# Substitutions in a nanobody against a Salinibacterium DUF1330 protein

The target is a DUF1330 domain-containing protein from Salinibacterium. Its binding site spans helices and neighbouring beta strands, and the binder is a nanobody, a single antibody domain with three binding loops called CDRs.

Target sequence: MIISCCVLFWAHPGLEADLSRYIDTVVDLEIEHGATVRYRGLTDATDDQPLEVHILEFPNEDMLSNFMGDERRVTMDPERQRVIAKIEIMQLTRQPVPAPRAPELPEPELPESELTR

Starting nanobody: EVQLVESGGGVVQPGRSLRLSCAASGFNFILHGMHWVRQAPGKGLEWIGNIGLLGKTDYNPSLKSLVTISRDDSTNTLYLQMNSLRAEDTAIYYCARTPPFFNGPPGNLNYIDYWGKGTLVTVSS

Backbone model:
Amino acid sequence: MIISCCVLFWAHPGLEADLSRYIDTVVDLEIEHGATVRYRGLTDATDDQPLEVHILEFPNEDMLSNFMGDERRVTMDPERQRVIAKIEIMQLTRQPVPAPRAPELPEPELPESELTR
Amino acid sequence: EVQLVESGGGVVQPGRSLRLSCAASGFNFILHGMHWVRQAPGKGLEWIGNIGLLGKTDYNPSLKSLVTISRDDSTNTLYLQMNSLRAEDTAIYYCARTPPFFNGPPGNLNYIDYWGKGTLVTVSS
């Protein structure tokens, strides 16, 4: 059964770049264990926000367990503790996204440049 | 089949130390937060502490200076080290787990999804 997770990483102050470099290494190892990284987002880390937000999937629980037990990940634990103030991990269950409705005509037109967020 | 088997209980003298073990099998141990809980005679359950997926510990504040929780993911074993034991530490000690990736408040026993059978510790002169 596919294991889908959201992972939130908080950096210690001043170690934001170091955290992202550490995460690069962890992501490489996750992929080696069969993970798919669906999304990796960087925030502006203001206030109590995490610095990095990931959505990732492992094909099954055993492959995730193998990643967690990999000695290379375990050996990186001092660096993890140095740069990461907090980690939260949440297992996700897929929620169906409603299918688009048939368009009602005519539809309003918005220039793509005005949809900037 | 999920199993949690505590061991290391017995009779100890006050002031001594004791280390309890919990052997886990039938599930991916490394993915679960693990807990120690005790029940003294005639009393309710008392949460001792937990250890999470990355080794982060949280303890009952009243016990924090007396206990240390550790885990060995290579042998699927949870440990409780207790120091300076007193008569009031006489209890049945339970190993327990929460669901994988549980993020709820530490110390809320309603989130425990599997309990061990317990091991008795008697602190007696």

Residues are numbered sequentially along each chain, with no antibody numbering scheme. The helical part of the site includes target E61, D62, L64, S65, M68 and R80, while the strands supply I3, C5, I87, I89 and Q91. At the start, the binder's CDR1 lies along the helix carrying target S65, CDR2 meets R80, and CDR3 reaches the strands.

All structures and effects here are computed predictions, with no experimental confirmation. Each variant is compared with the baseline, the best design up to that point.

## F101L

In the F101L variant, the binder's predicted hold on the target is much stronger. In CDR3, F101 rests against target I3, C5, L64, I89 and Q91, whereas the leucine keeps only L64 and Q91.

A smaller footprint does not explain the gain. One possibility is that a flexible aliphatic side chain fits between helix and strands more comfortably than a rigid ring. F101L joins the baseline.

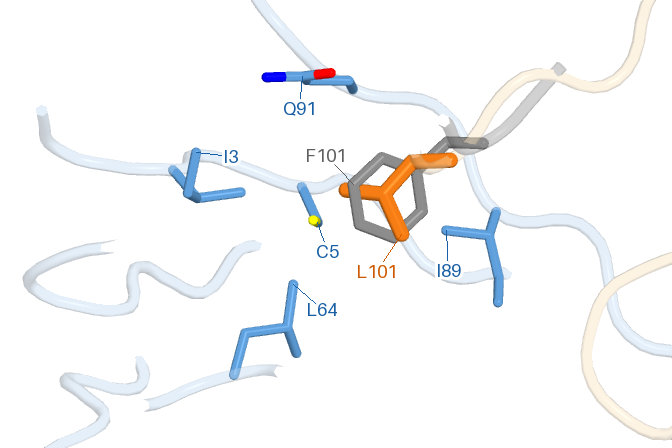
F101L near target I3, C5, L64, I89 and Q91, with the old side chain in gray, the new one in orange and target residues in blue. These views use one predicted model apiece and draw its polar contacts as dashes; the text counts only contacts that most of the models share.

## L101N

L101N is predicted to weaken binding greatly. The asparagine hydrogen-bonds to the backbone of target Q91 but gives up L64, and the whole nanobody shifts. Binder I30 and L53 find new contacts, while binder N28 loses its hydrogen bonds to target D62 and S65.

Asparagine is close to leucine in size, which suggests that hydrophobic character is what keeps this loop seated. The baseline retains L101.

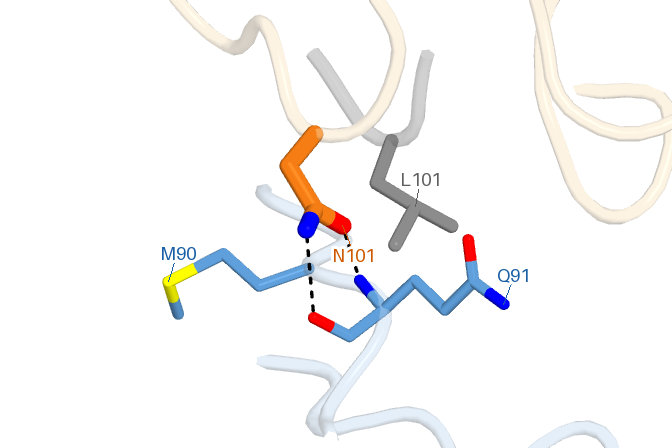
L101N beside target M90 and Q91, with the old binder laid onto the new pose.

## I30N/L53I

The change is I30N/L53I, and the modelled result is a tighter hold. In CDR1, I30 leans on target S65 and M68, while N30 hydrogen-bonds to both the side chain and the backbone of S65. In CDR2, L53 only grazes target I89, and I53 grazes M68 and I89. Next door, binder L54 gains a backbone hydrogen bond to target R80 and contact with I87, although binder N103 loses its bond to the target I89 backbone.

The new bonds to S65 are a plausible source of the gain, but this variant cannot separate the two substitutions. Both are carried forward.

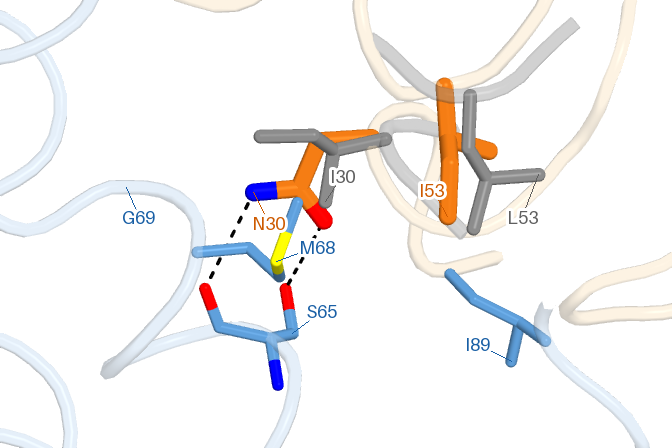
I30N/L53I with target S65, M68, G69 and I89.

## L101W

In the L101W variant, the computed hold is weaker. The baseline leucine sits against target L64, and tryptophan extends to C5, M68 and I89 as well. Meanwhile, binder L54 loses contact with target I87.

Like phenylalanine, tryptophan touches more of the target than leucine and fares worse, so aromatic bulk may be hard to accommodate here. L101 stays.

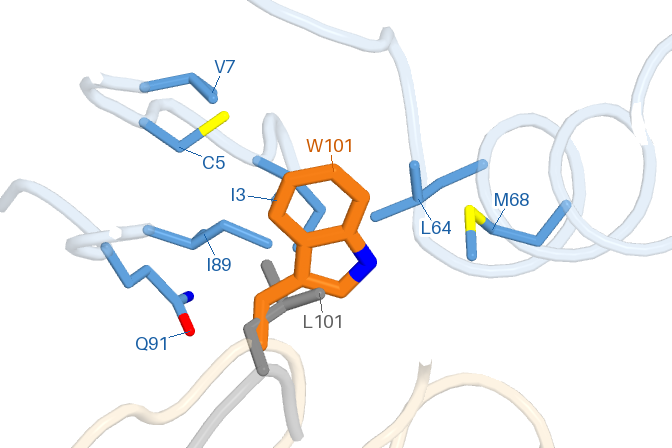
L101W among target C5, L64, M68, I89 and their neighbours.

## N28S

N28S is expected to weaken binding. In CDR1, N28 hydrogen-bonds to target E61 and D62 and lies against S65, whereas serine only brushes these residues.

An asparagine amide can donate hydrogen bonds to neighbouring carboxylates, and serine is probably too short to do the same. The baseline keeps N28.

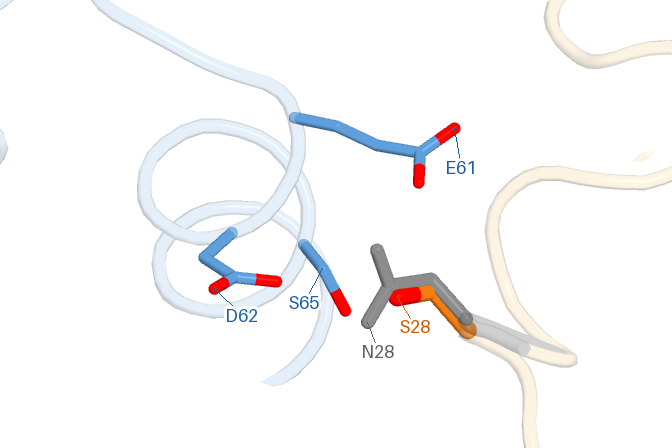
N28S facing target E61, D62 and S65.

## N30L

With N30L, the predicted effect is a much looser hold. Leucine settles against target M68 and abandons the hydrogen bonds to S65. Binder N103 regains its bond to the target I89 backbone, evidently without making up the difference.

Since the side chain stays about the same size, the loss points to asparagine's polar groups as the important feature. N30 remains.

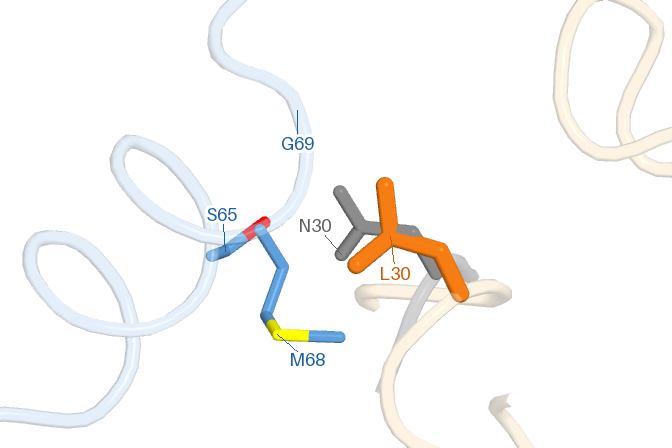
N30L alongside target S65, M68 and G69.

## P100I

In the P100I variant, the modelled hold is stronger. The CDR3 proline hardly reaches target E61 and Q91, while isoleucine fits against both.

Glutamate and glutamine have polar tips, but their hydrocarbon stems offer a surface that a nonpolar side chain can cover. That may account for the gain, though removing proline could also let the loop relax. P100I enters the baseline.

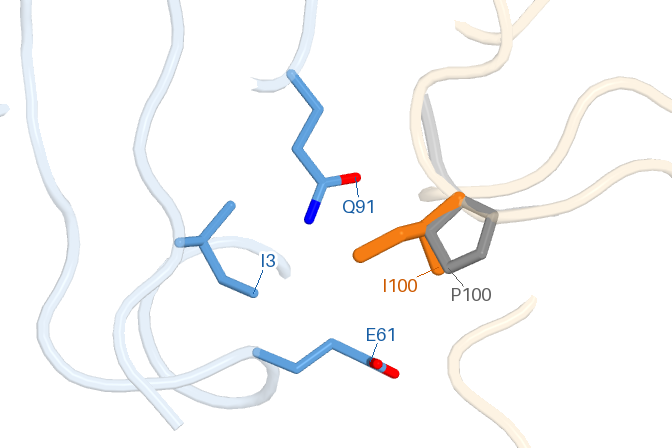
P100I with target I3, E61 and Q91.

## I100H

I100H is predicted to weaken binding sharply. Histidine still touches target E61, adds I3, and replaces isoleucine's packing against Q91 with a hydrogen bond. Beside it, binder L101 trades target I89 for Q91, and binder L54 no longer rests against target R80.

The polar ring seems to make its own contacts at the expense of packing elsewhere. I100 is kept.

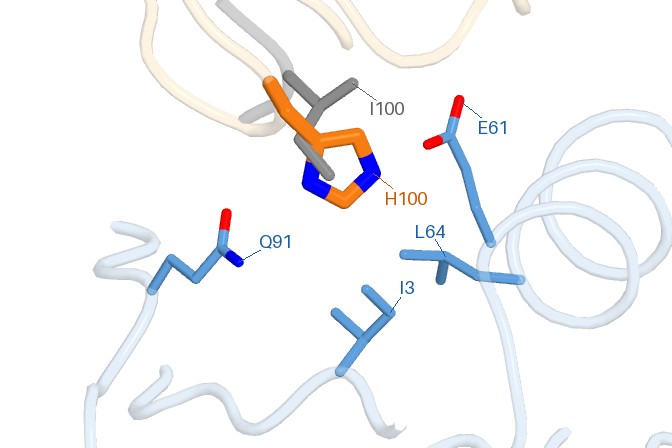
I100H near target I3, E61, L64 and Q91.

## I53N

For I53N, the computed result is a looser hold. In the current baseline, binder I53 lies against target M68. Asparagine only skims it, although binder L54 now makes contact there.

Methionine's greasy side chain offers little to an amide, so a hydrophobic partner probably suits it better. The baseline retains I53.

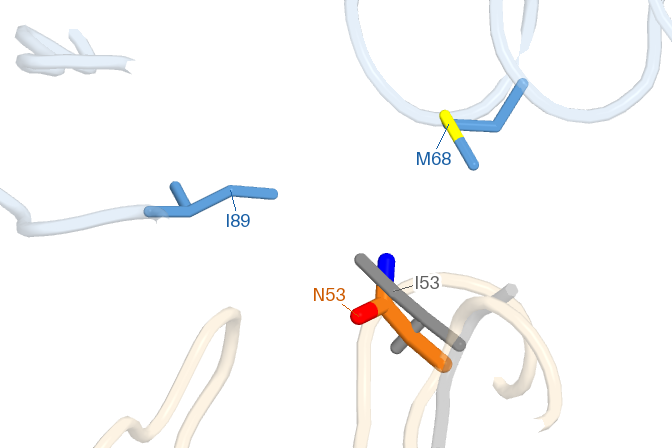
I53N next to target M68 and I89.

## L54Y

In the L54Y variant, the expected hold is weaker. Tyrosine preserves leucine's contacts with target R80 and I87, including the backbone hydrogen bond to R80, and adds M68 and I89. Over in CDR3, binder I100 loses target Q91.

The local contacts do not explain the decline, though the larger ring might disturb the fit of the other loops. L54 stays.

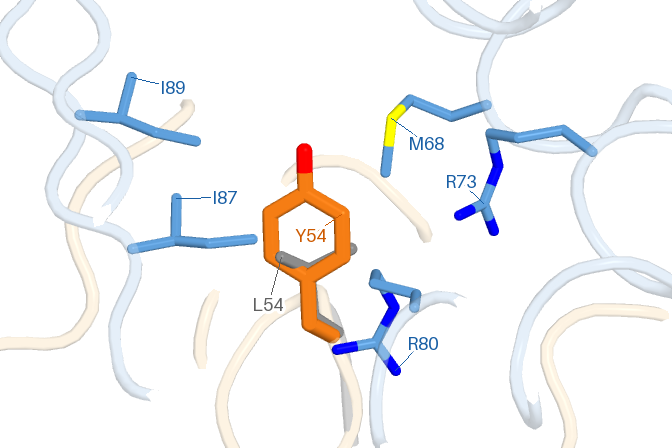
L54Y among target M68, R73, R80, I87 and I89.

## N30S

N30S greatly weakens predicted binding. Serine loses asparagine's hydrogen bonds to target S65 and makes only glancing contact with S65 and M68. Packing also falls away across the loops: binder L31 loses it with target M68, L54 with R80, and I100 with Q91.

Polarity alone appears insufficient at position 30, where the side chain must also reach its partner. N30 is retained.

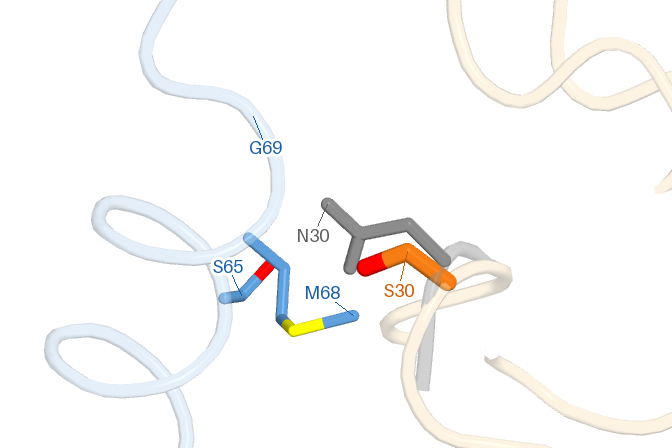
N30S with target S65, M68 and G69.

## N30H

The substitution is N30H, and the modelled hold is much looser. Histidine keeps a hydrogen bond to the target S65 side chain and touches M68, but the bond to the S65 backbone disappears. Binder L54 also loses its hydrogen bond and packing with target R80.

Together with the leucine and serine variants, this suggests that asparagine has the particular length and geometry to engage both parts of S65. The baseline is unchanged.

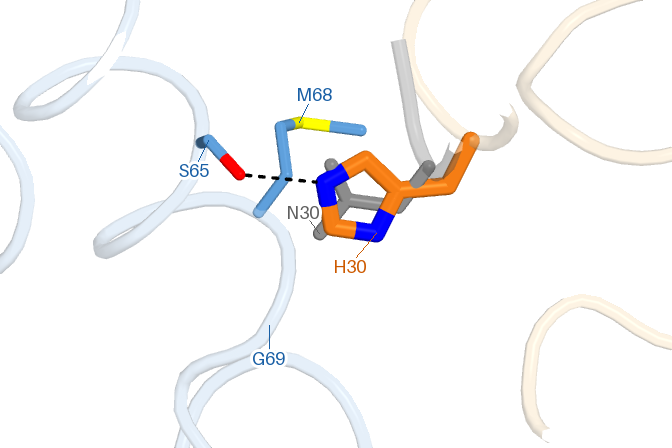
N30H beside target S65, M68 and G69.

## I100T

In the I100T variant, the predicted hold is weaker. Threonine forms a hydrogen bond to target E61 but gives up isoleucine's close fit against E61 and Q91.

As with histidine, a new hydrogen bond comes with a poorer outcome. Nonpolar coverage appears to be worth more at this position, and I100 remains.

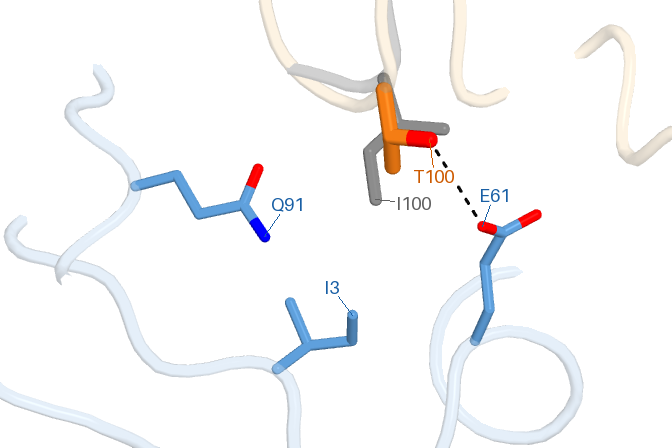
I100T near target I3, E61 and Q91.

## N28V/L31I

N28V/L31I is computed to weaken binding by a wide margin. Valine cannot reproduce N28's hydrogen bonds to target E61 and D62 and scarcely meets the helix. I31 keeps leucine's contacts with target E61, L64 and S65 but misses M68. Elsewhere, binder L101 picks up target C5, and binder L54 loses its backbone bond to target R80.

Losing the bonds to the acidic residues probably hurts, as N28S suggests, but the share of each substitution is unknown. Neither is carried forward.

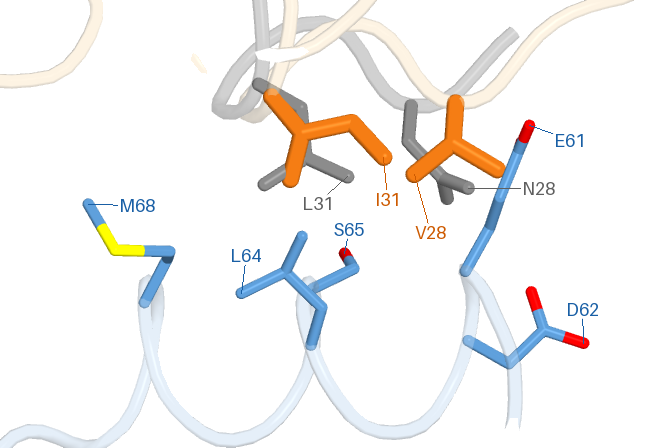
N28V/L31I along target E61, D62, L64, S65 and M68.

## N28T

With N28T, the expected effect is a looser hold. Threonine stays against target E61 and S65 and keeps the hydrogen bond to E61, but not the one to D62. In CDR3, binder I100 loses target Q91, and binder L101 loses target I89.

A short hydroxyl side chain seems unable to bridge the acidic pair as asparagine does. The baseline keeps N28.

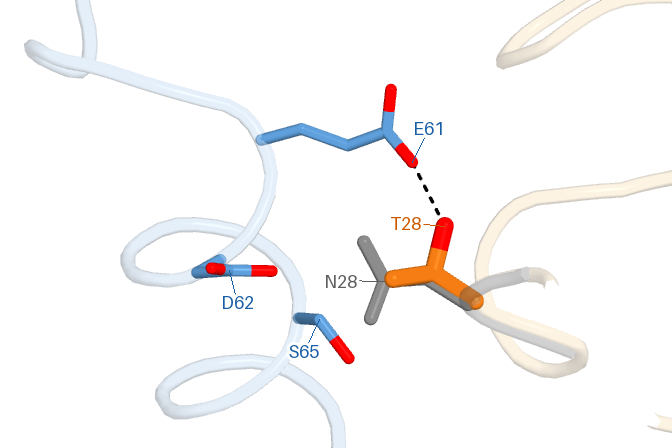
N28T facing target E61, D62 and S65.

## I30N/L53I/P100I/F101L

The best design overall carries I30N/L53I/P100I/F101L. It is predicted to bind much more strongly than the starting nanobody, and its interface is modelled with confidence.

Final nanobody: EVQLVESGGGVVQPGRSLRLSCAASGFNFNLHGMHWVRQAPGKGLEWIGNIGILGKTDYNPSLKSLVTISRDDSTNTLYLQMNSLRAEDTAIYYCARTPILFNGPPGNLNYIDYWGKGTLVTVSS

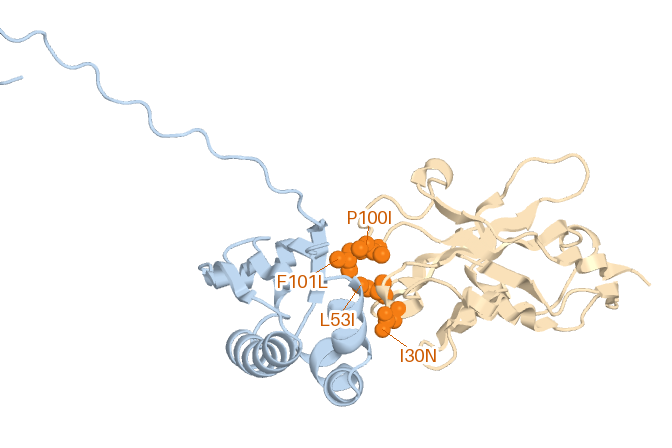
The whole final complex, with the target in pale blue, the binder in pale orange and the side chains that differ from the start as orange spheres.

## What this target wants from a binder

Along the target helix, the predictions favor precisely placed amides: binder N28 bridging target E61 and D62, and binder N30 engaging the side chain and backbone of S65. Binder L31 lies against the same helix, although it is never varied alone.

Elsewhere they favor medium-sized aliphatic side chains. Binder I53 meets target M68, L54 meets R80 and I87, I100 covers E61 and Q91, and L101 sits against L64 and I89. Binder N103 adds a hydrogen bond to the target I89 backbone, but its importance is untested.

The predictions argue against replacing the asparagines at 28 and 30, putting polar side chains at 53, 100 or 101, and using aromatic rings at 54 or 101. On this surface, an extra contact or hydrogen bond is a poor guide by itself, and the favored side chains match the size and polarity of the patch they face.